# Tuning a Two-Helix Minibinder Against a CBS Domain-Containing Protein

The target is a CBS domain-containing protein from Armatimonadota.

Target sequence: MSTLADATLRSVPVIDPQTSLDEAIALLEADPLQTVVLVGDEMYMGILNAAMLESSLIPAGADRATLQVGPYVRPTRPLSPETTTQEALAALERKGAPALPVVAGNVYKGVITRAELG

Starting binder sequence: SLREEIERINNLINRGMDALFDAYLEVEENYPPGSPEAIRKKTAILQAVLALGEVKKEVKKLE

Folding the sequences together gives this model.
Amino acid sequence: MSTLADATLRSVPVIDPQTSLDEAIALLEADPLQTVVLVGDEMYMGILNAAMLESSLIPAGADRATLQVGPYVRPTRPLSPETTTQEALAALERKGAPALPVVAGNVYKGVITRAELG
Amino acid sequence: SLREEIERINNLINRGMDALFDAYLEVEENYPPGSPEAIRKKTAILQAVLALGEVKKEVKKLE
Repeated sequence: MSTLADATLRSVPVIDPQTSLDEAIALLEADPLQTVVLVGDEMYMGILNAAMLESSLIPAGADRATLQVGPYVRPTRPLSPETTTQEALAALERKGAPALPVVAGNVYKGVITRAELG
Repeated sequence: SLREEIERINNLINRGMDALFDAYLEVEENYPPGSPEAIRKKTAILQAVLALGEVKKEVKKLE
């Protein structure tokens, strides 16, 4: 039974809580997976993708350069190296997400996508 | 020693973060998305995550 410990993980842009919202959006939009991960001092703190951003209540007319990204990130429970490839595929389908974070001992390791599980 | 206490603090921070992620999942699974109660709880959890990140930042100064 294969687990994510054996999988190749992908990189997406990494941001911190003080990153401006417009910078985070620019990084997200440039990324092929439309995904950024919030990390503080190596510790995984959450994730933001295009679907999550679309469902966010960003104040209309706000200057996004003056907003910080932290309040818009989702502190979703990450996957672990012990997660099986079947469990990871199920989680990707259930969440409708292009990528999910993989974390070992609160240390961010990368993301898993269907391509690496294939 | 100070090193030992820092390690204990970091372990508590890590366990707190894990609990916050579990709480967030609990809210996602048991409250209608977009309901006022879900929004309040998710906001509180997120603020706790960010606060714990600030605690970690300060603890790192002891290292």

Whether a mutation strengthens, weakens or preserves binding is judged here by computation, and the structures are computed too; nothing has been measured.

## Y24F

Under Y24F, predicted affinity for the target goes down by a wide margin. Binder residue 24, on helix 1, is a tyrosine lying against target R74, P75 and T76. Phenylalanine keeps the ring but loses the hydroxyl. In the model the whole binder shifts, and F24 now meets M45 and P75 instead. The lost polar group may matter beside R74 and T76. The starting design remains the template.

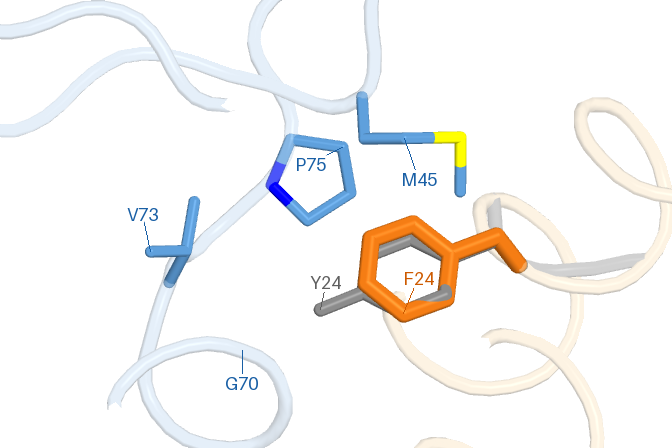
Y24F close-up, old binder laid onto the new pose: old side chain gray, new one orange, target M45, G70, V73 and P75 blue. Here and below, any dashes link polar atoms that lie close in one sampled model; the text follows the consensus of the predictions, so the two can differ.

## V49I

Put simply, V49I is predicted to make this binder stick to the target less tightly. V49, on helix 2, sits against target M45 and P75, and the slightly larger isoleucine touches the same two residues. The model even adds polar contacts elsewhere, including a salt bridge from binder K60 to target E42. The contacts therefore don't explain the loss. The template is unchanged.

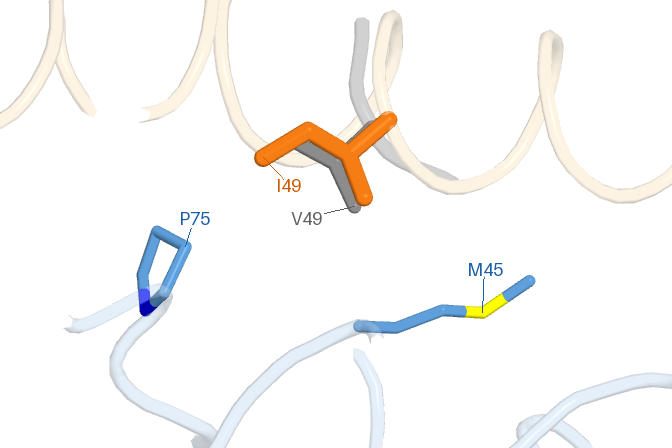
V49I close-up, with target M45 and P75.

## M17F

M17F in the binder is expected to lower affinity for the target substantially. M17, on helix 1, nestles between target M43 and M45. With phenylalanine there, the modelling no longer settles on a trustworthy placement, so no new contacts can be read. A stiff ring may fit poorly where a flexible methionine chain can adapt. The template keeps M17.

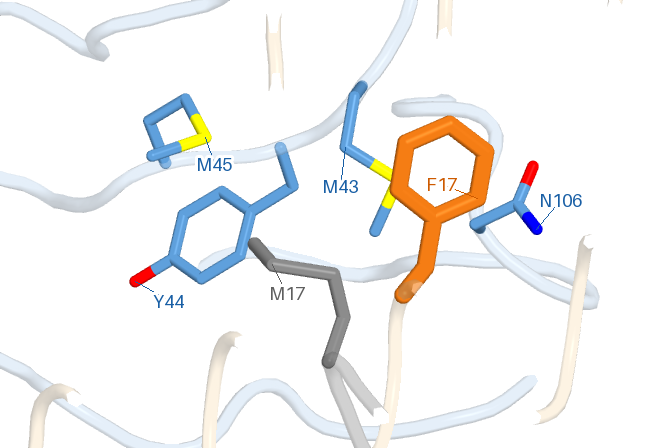
M17F close-up, with target M43, Y44, M45 and N106.

## L46S

With L46S, the binder likely ranks alongside the template. L46, on helix 2, rests against target P71 and P75; the short, polar serine only grazes P71, V73 and P75. Contacts from binder M17, K56 and K60 also disappear, while N14 gains a hydrogen bond to target N106 and E28 a salt bridge with R74. These gains may offset the losses. The variant is not carried forward.

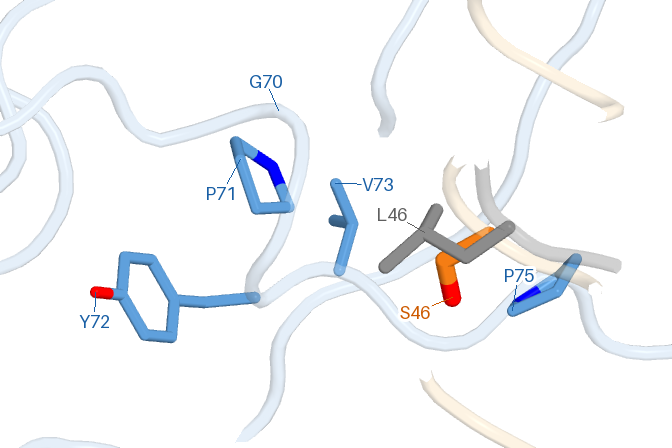
L46S close-up, with target G70, P71, Y72, V73 and P75.

## L46Q

With L46Q in place, the binder is now predicted to bind the target more readily. Glutamine is polar like serine but longer, and it still rests against target P75. It leaves P71, which binder L50 picks up, and K60 forms a salt bridge with target E42. A long polar chain may suit this spot better than either a greasy or a short one. L46Q becomes part of the template.

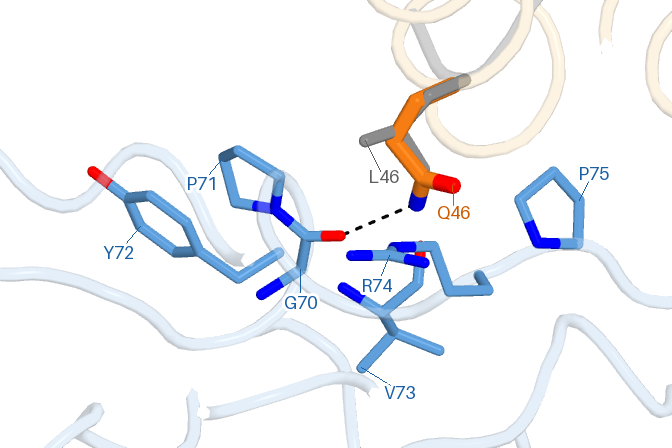
L46Q close-up, with target G70, P71, Y72, V73, R74 and P75.

## G53Y

Under G53Y, predicted affinity for the target holds steady. G53, on helix 2, has no side chain to offer and makes only slight contact with the target. Tyrosine reaches P17, Q18, G40, D41 and M45, and hydrogen-bonds to Q18. In exchange, binder I13, M17 and L50 each lose a contact, which may cancel the benefit. The template retains G53.

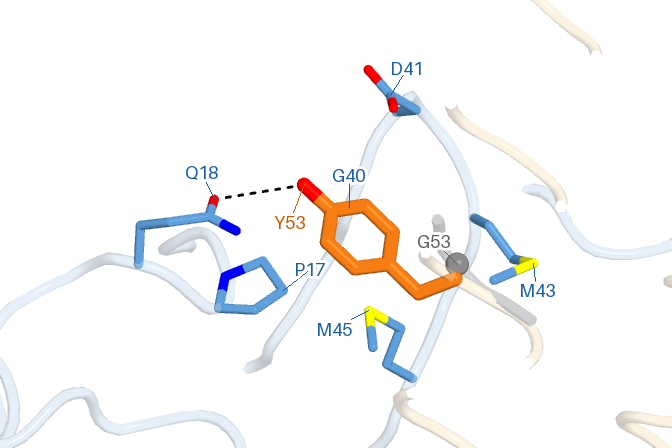
G53Y close-up, with target P17, Q18, G40, D41, M43 and M45.

## Y24H

Put simply, Y24H is predicted to make this binder stick to the target just as before. Histidine keeps the contact with target P75 but gives up R74, and binder V49, L50 and K57 each lose a contact as well. That this costs nothing is not explained by the contacts. Histidine, unlike phenylalanine, does keep a polar group on its ring. Y24 stays in the template.

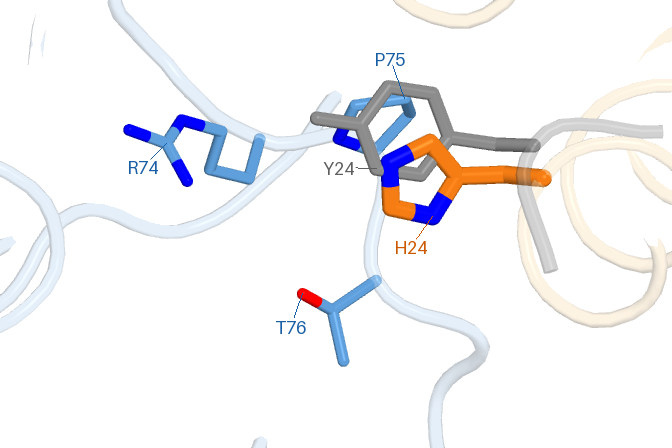
Y24H close-up, with target R74, P75 and T76.

## F21W + Y24F + I39V + Q46L

F21W + Y24F + I39V + Q46L in the binder is expected to lower affinity for the target sharply. In the template, F21 covers target Y44, P75, R77 and P78, Y24 meets R74 and P75, I39 touches L57, and Q46 lies on P75. The combined variant yields no reliable placement, so its contacts can't be interpreted. Y24F was costly alone in the earlier template, and Q46L undoes a favorable mutation, but the blame can't be divided here. The template stands.

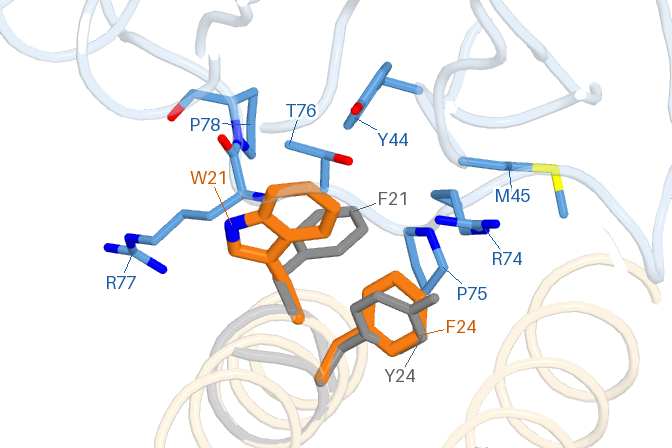
F21W and Y24F close-up, laid onto the earlier design's pose, with target Y44, M45, R74, P75, T76, R77 and P78.

## Y24W

With Y24W, the binder likely ranks above the template. Tryptophan holds the same two target residues as tyrosine, R74 and P75. Nearby, the backbone of binder D18 gains a hydrogen bond to R77 and F21 reaches T76, though M17 lets go of M45. A plausible reason is that tryptophan's broader aromatic surface, which also carries a polar group, suits a proline beside a positive charge. W24 enters the template.

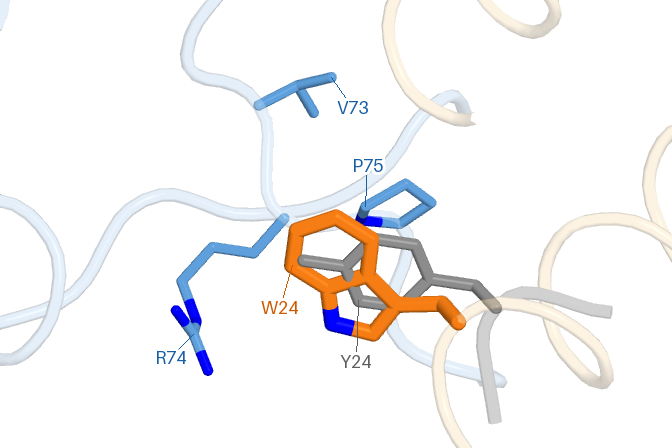
Y24W close-up, with target V73, R74 and P75.

## D18E

With D18E, the binder is predicted to bind the target as before. D18, on helix 1, makes a salt bridge with target R77 as well as a hydrogen bond from its backbone. Glutamate has the same charge on a longer chain; the backbone bond survives, but the salt bridge does not appear. The retained negative charge near R77 may still help. The template keeps D18.

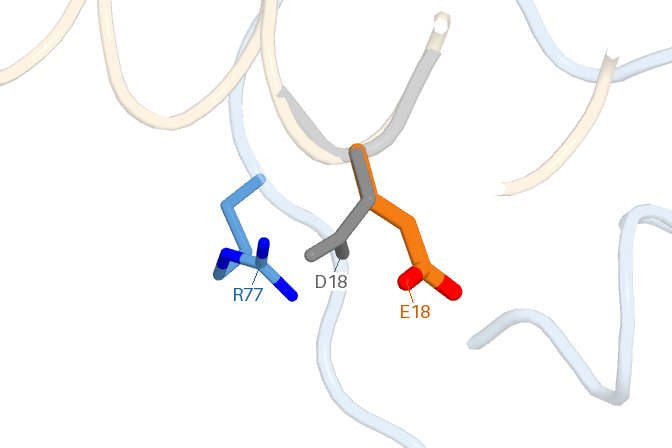
D18E close-up, with target R77.

## G53Y, with W24 in the template

Under G53Y, predicted affinity for the target again holds steady. On this newer template, Y53 makes the same contacts as before: P17, Q18, G40, D41 and M45, with a hydrogen bond to Q18. This time the binder loses the D18 backbone bond to R77 and the contact between K57 and target D41. Once more, new contacts may only replace old ones. G53 remains.

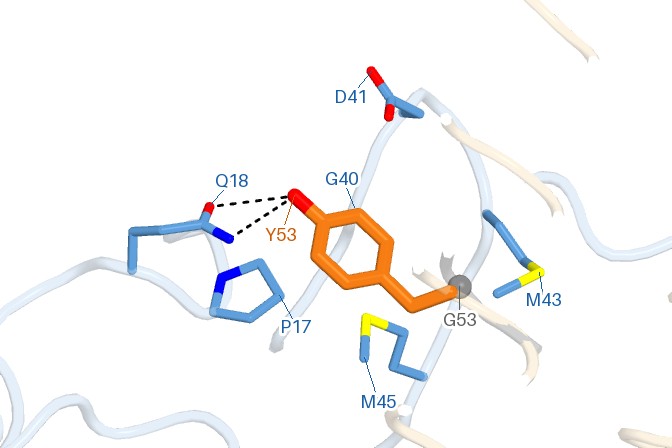
G53Y close-up on the W24 template, with target P17, Q18, G40, D41, M43 and M45.

## I45V

Put simply, I45V is predicted to leave this binder sticking to the target just as tightly. I45, on helix 2, sits at the fringe of the interface, just grazing target P75, and the slightly smaller valine does likewise. Binder I39 loses its contact with target L57. So small a change at the fringe plausibly has little effect. I45 stays.

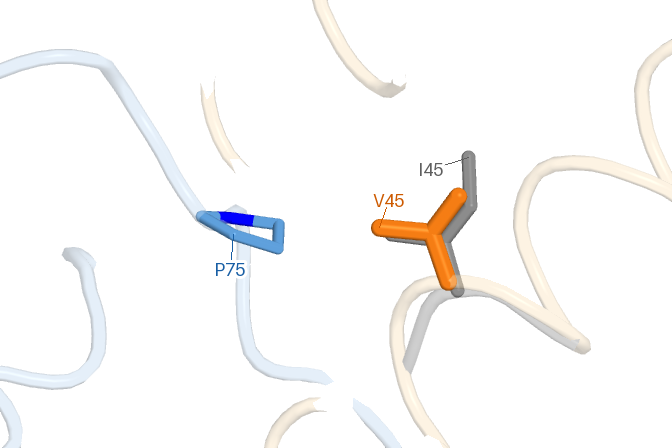
I45V close-up, with target P75.

## N14L + D18W + F21S + W24F

N14L + D18W + F21S + W24F in the binder is expected to lower affinity for the target. L14 gains M43 but loses the hydrogen bond to N106. W18 lies against Y44, R77 and P78, without the salt bridge to R77. S21 bonds to the backbone of T76 but abandons Y44 and P78, while F24 still touches R74 and P75 and adds M52. Lost charge pairing and aromatic surface may both contribute, in unknown shares. The template is unchanged.

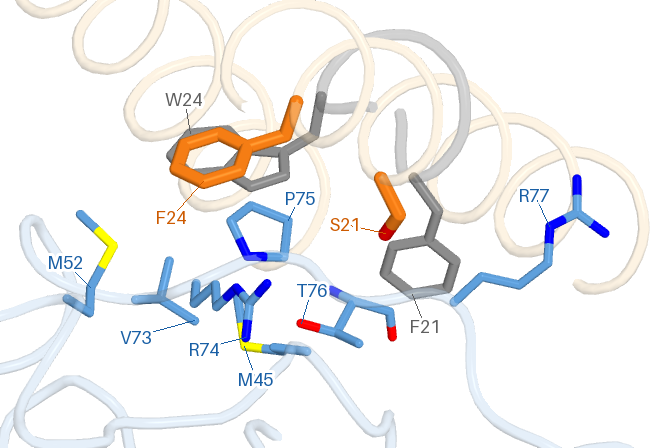
F21S and W24F close-up, with target M45, M52, V73, R74, P75, T76 and R77.

## W24Y + K56F + K57L + K60R

With W24Y + K56F + K57L + K60R, the binder likely ranks far below the template. Y24 still meets R74 and P75. On helix 2, F56 touches M43 and N106, L57 stays against D41, and R60 keeps the salt bridge with E42 while bonding to the backbone of D41. The mutations at 56 and 57 remove two positive charges near acidic D41 and E42, a plausible cost, though no single mutation can be blamed. The template stands.

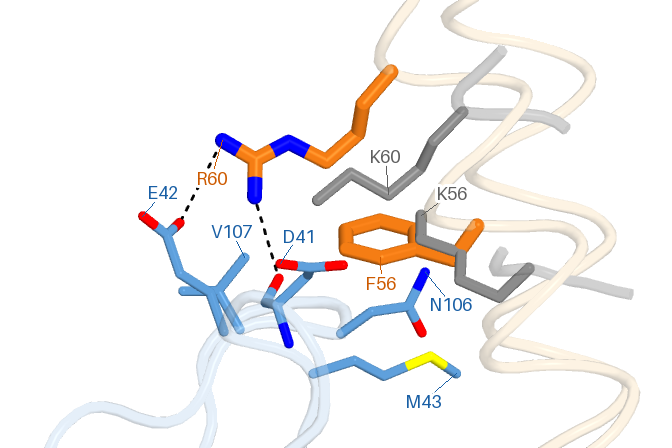
K56F and K60R close-up, with target D41, E42, M43, N106 and V107.

## K56R

With K56R alone, the binder is predicted to bind the target as before. K56 rests on target M43; arginine does too, and its side chain adds a hydrogen bond to the backbone of D41. The positive charge is preserved, which may be why nothing is lost. The extra bond brings no predicted gain, and the template keeps K56.

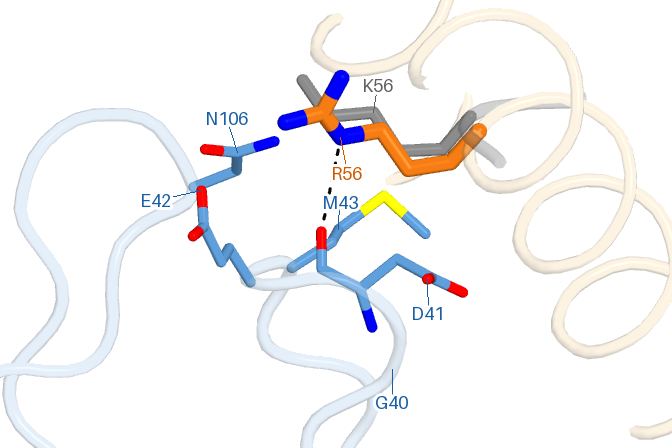
K56R close-up, with target G40, D41, E42, M43 and N106.

## N14F + L25D + L52I + K56R

Under N14F + L25D + L52I + K56R, predicted affinity for the target goes up. F14 gives up the hydrogen bond to N106 but covers both M43 and N106. D25, formerly a leucine grazing K95, forms a salt bridge with that lysine. I52 still only grazes M43, and R56 bonds to the backbone of D41. Added aromatic surface and opposite charges may help; K56R was neutral alone, but the other three are never separated. All four join the template.

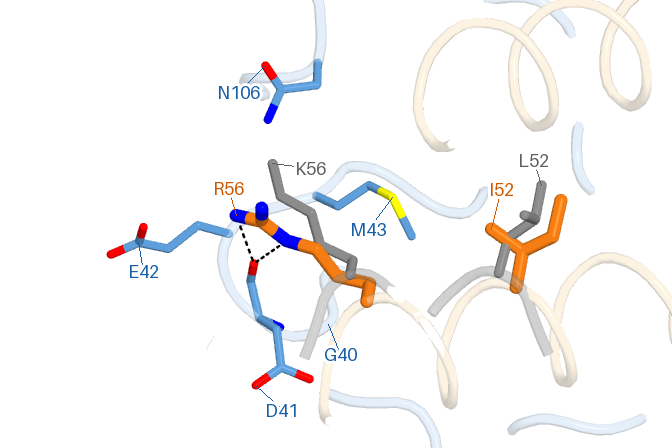
K56R and L52I close-up, with target G40, D41, E42, M43 and N106.

## E28N

Put simply, E28N is predicted to make this binder stick to the target just as before. E28, on helix 1, forms a salt bridge with target R74; the uncharged asparagine makes no lasting contact. This salt bridge may contribute little, perhaps because it is exposed to water. E28 remains.

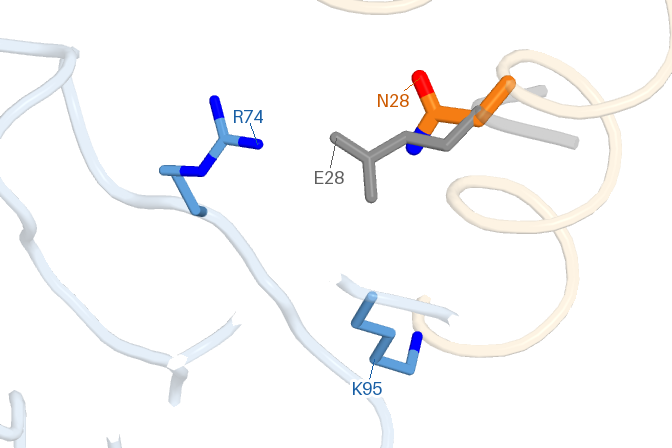
E28N close-up, with target R74 and K95.

## The final design

The overall best is therefore the template carrying N14F, Y24W, L25D, L46Q, L52I and K56R. It is predicted to bind far better than the starting design, with a confidently modelled interface.

Final binder sequence: SLREEIERINNLIFRGMDALFDAWDEVEENYPPGSPEAIRKKTAIQQAVLAIGEVRKEVKKLE

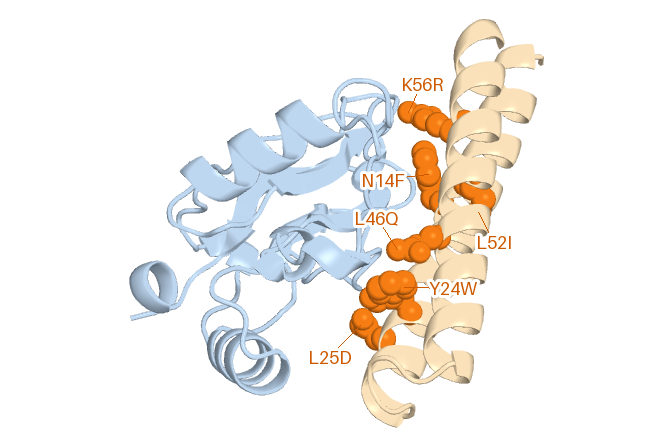
The whole final complex, target pale blue and binder pale orange, with side chains that differ from the start as orange spheres.

## What this target wants from a binder

The predictions favor a helix 1 that presents aromatic and flexible nonpolar side chains to the target's M43, M45 and P75. Position 24 carries much of this: tryptophan does best, tyrosine and histidine are workable, and phenylalanine fares badly wherever it appears. M17 and V49 are best left alone. F21 covers a wide patch, but its replacements were tested only in combinations.

Charge should complement the target. Acidic residues at 18, 22 and 25 face R77 and K95, although the exact acid at 18 seems unimportant and the charge at 28 dispensable. Basic residues at 56, 57 and 60 suit D41 and E42; lysine and arginine are interchangeable at 56, and losing positive charge there looks risky.

At 46, a long polar glutamine is favored over leucine or serine. Phenylalanine at 14 is promising but unproven on its own. Filling the gap at 53 adds contacts without predicted benefit, a reminder that more contacts need not mean tighter binding.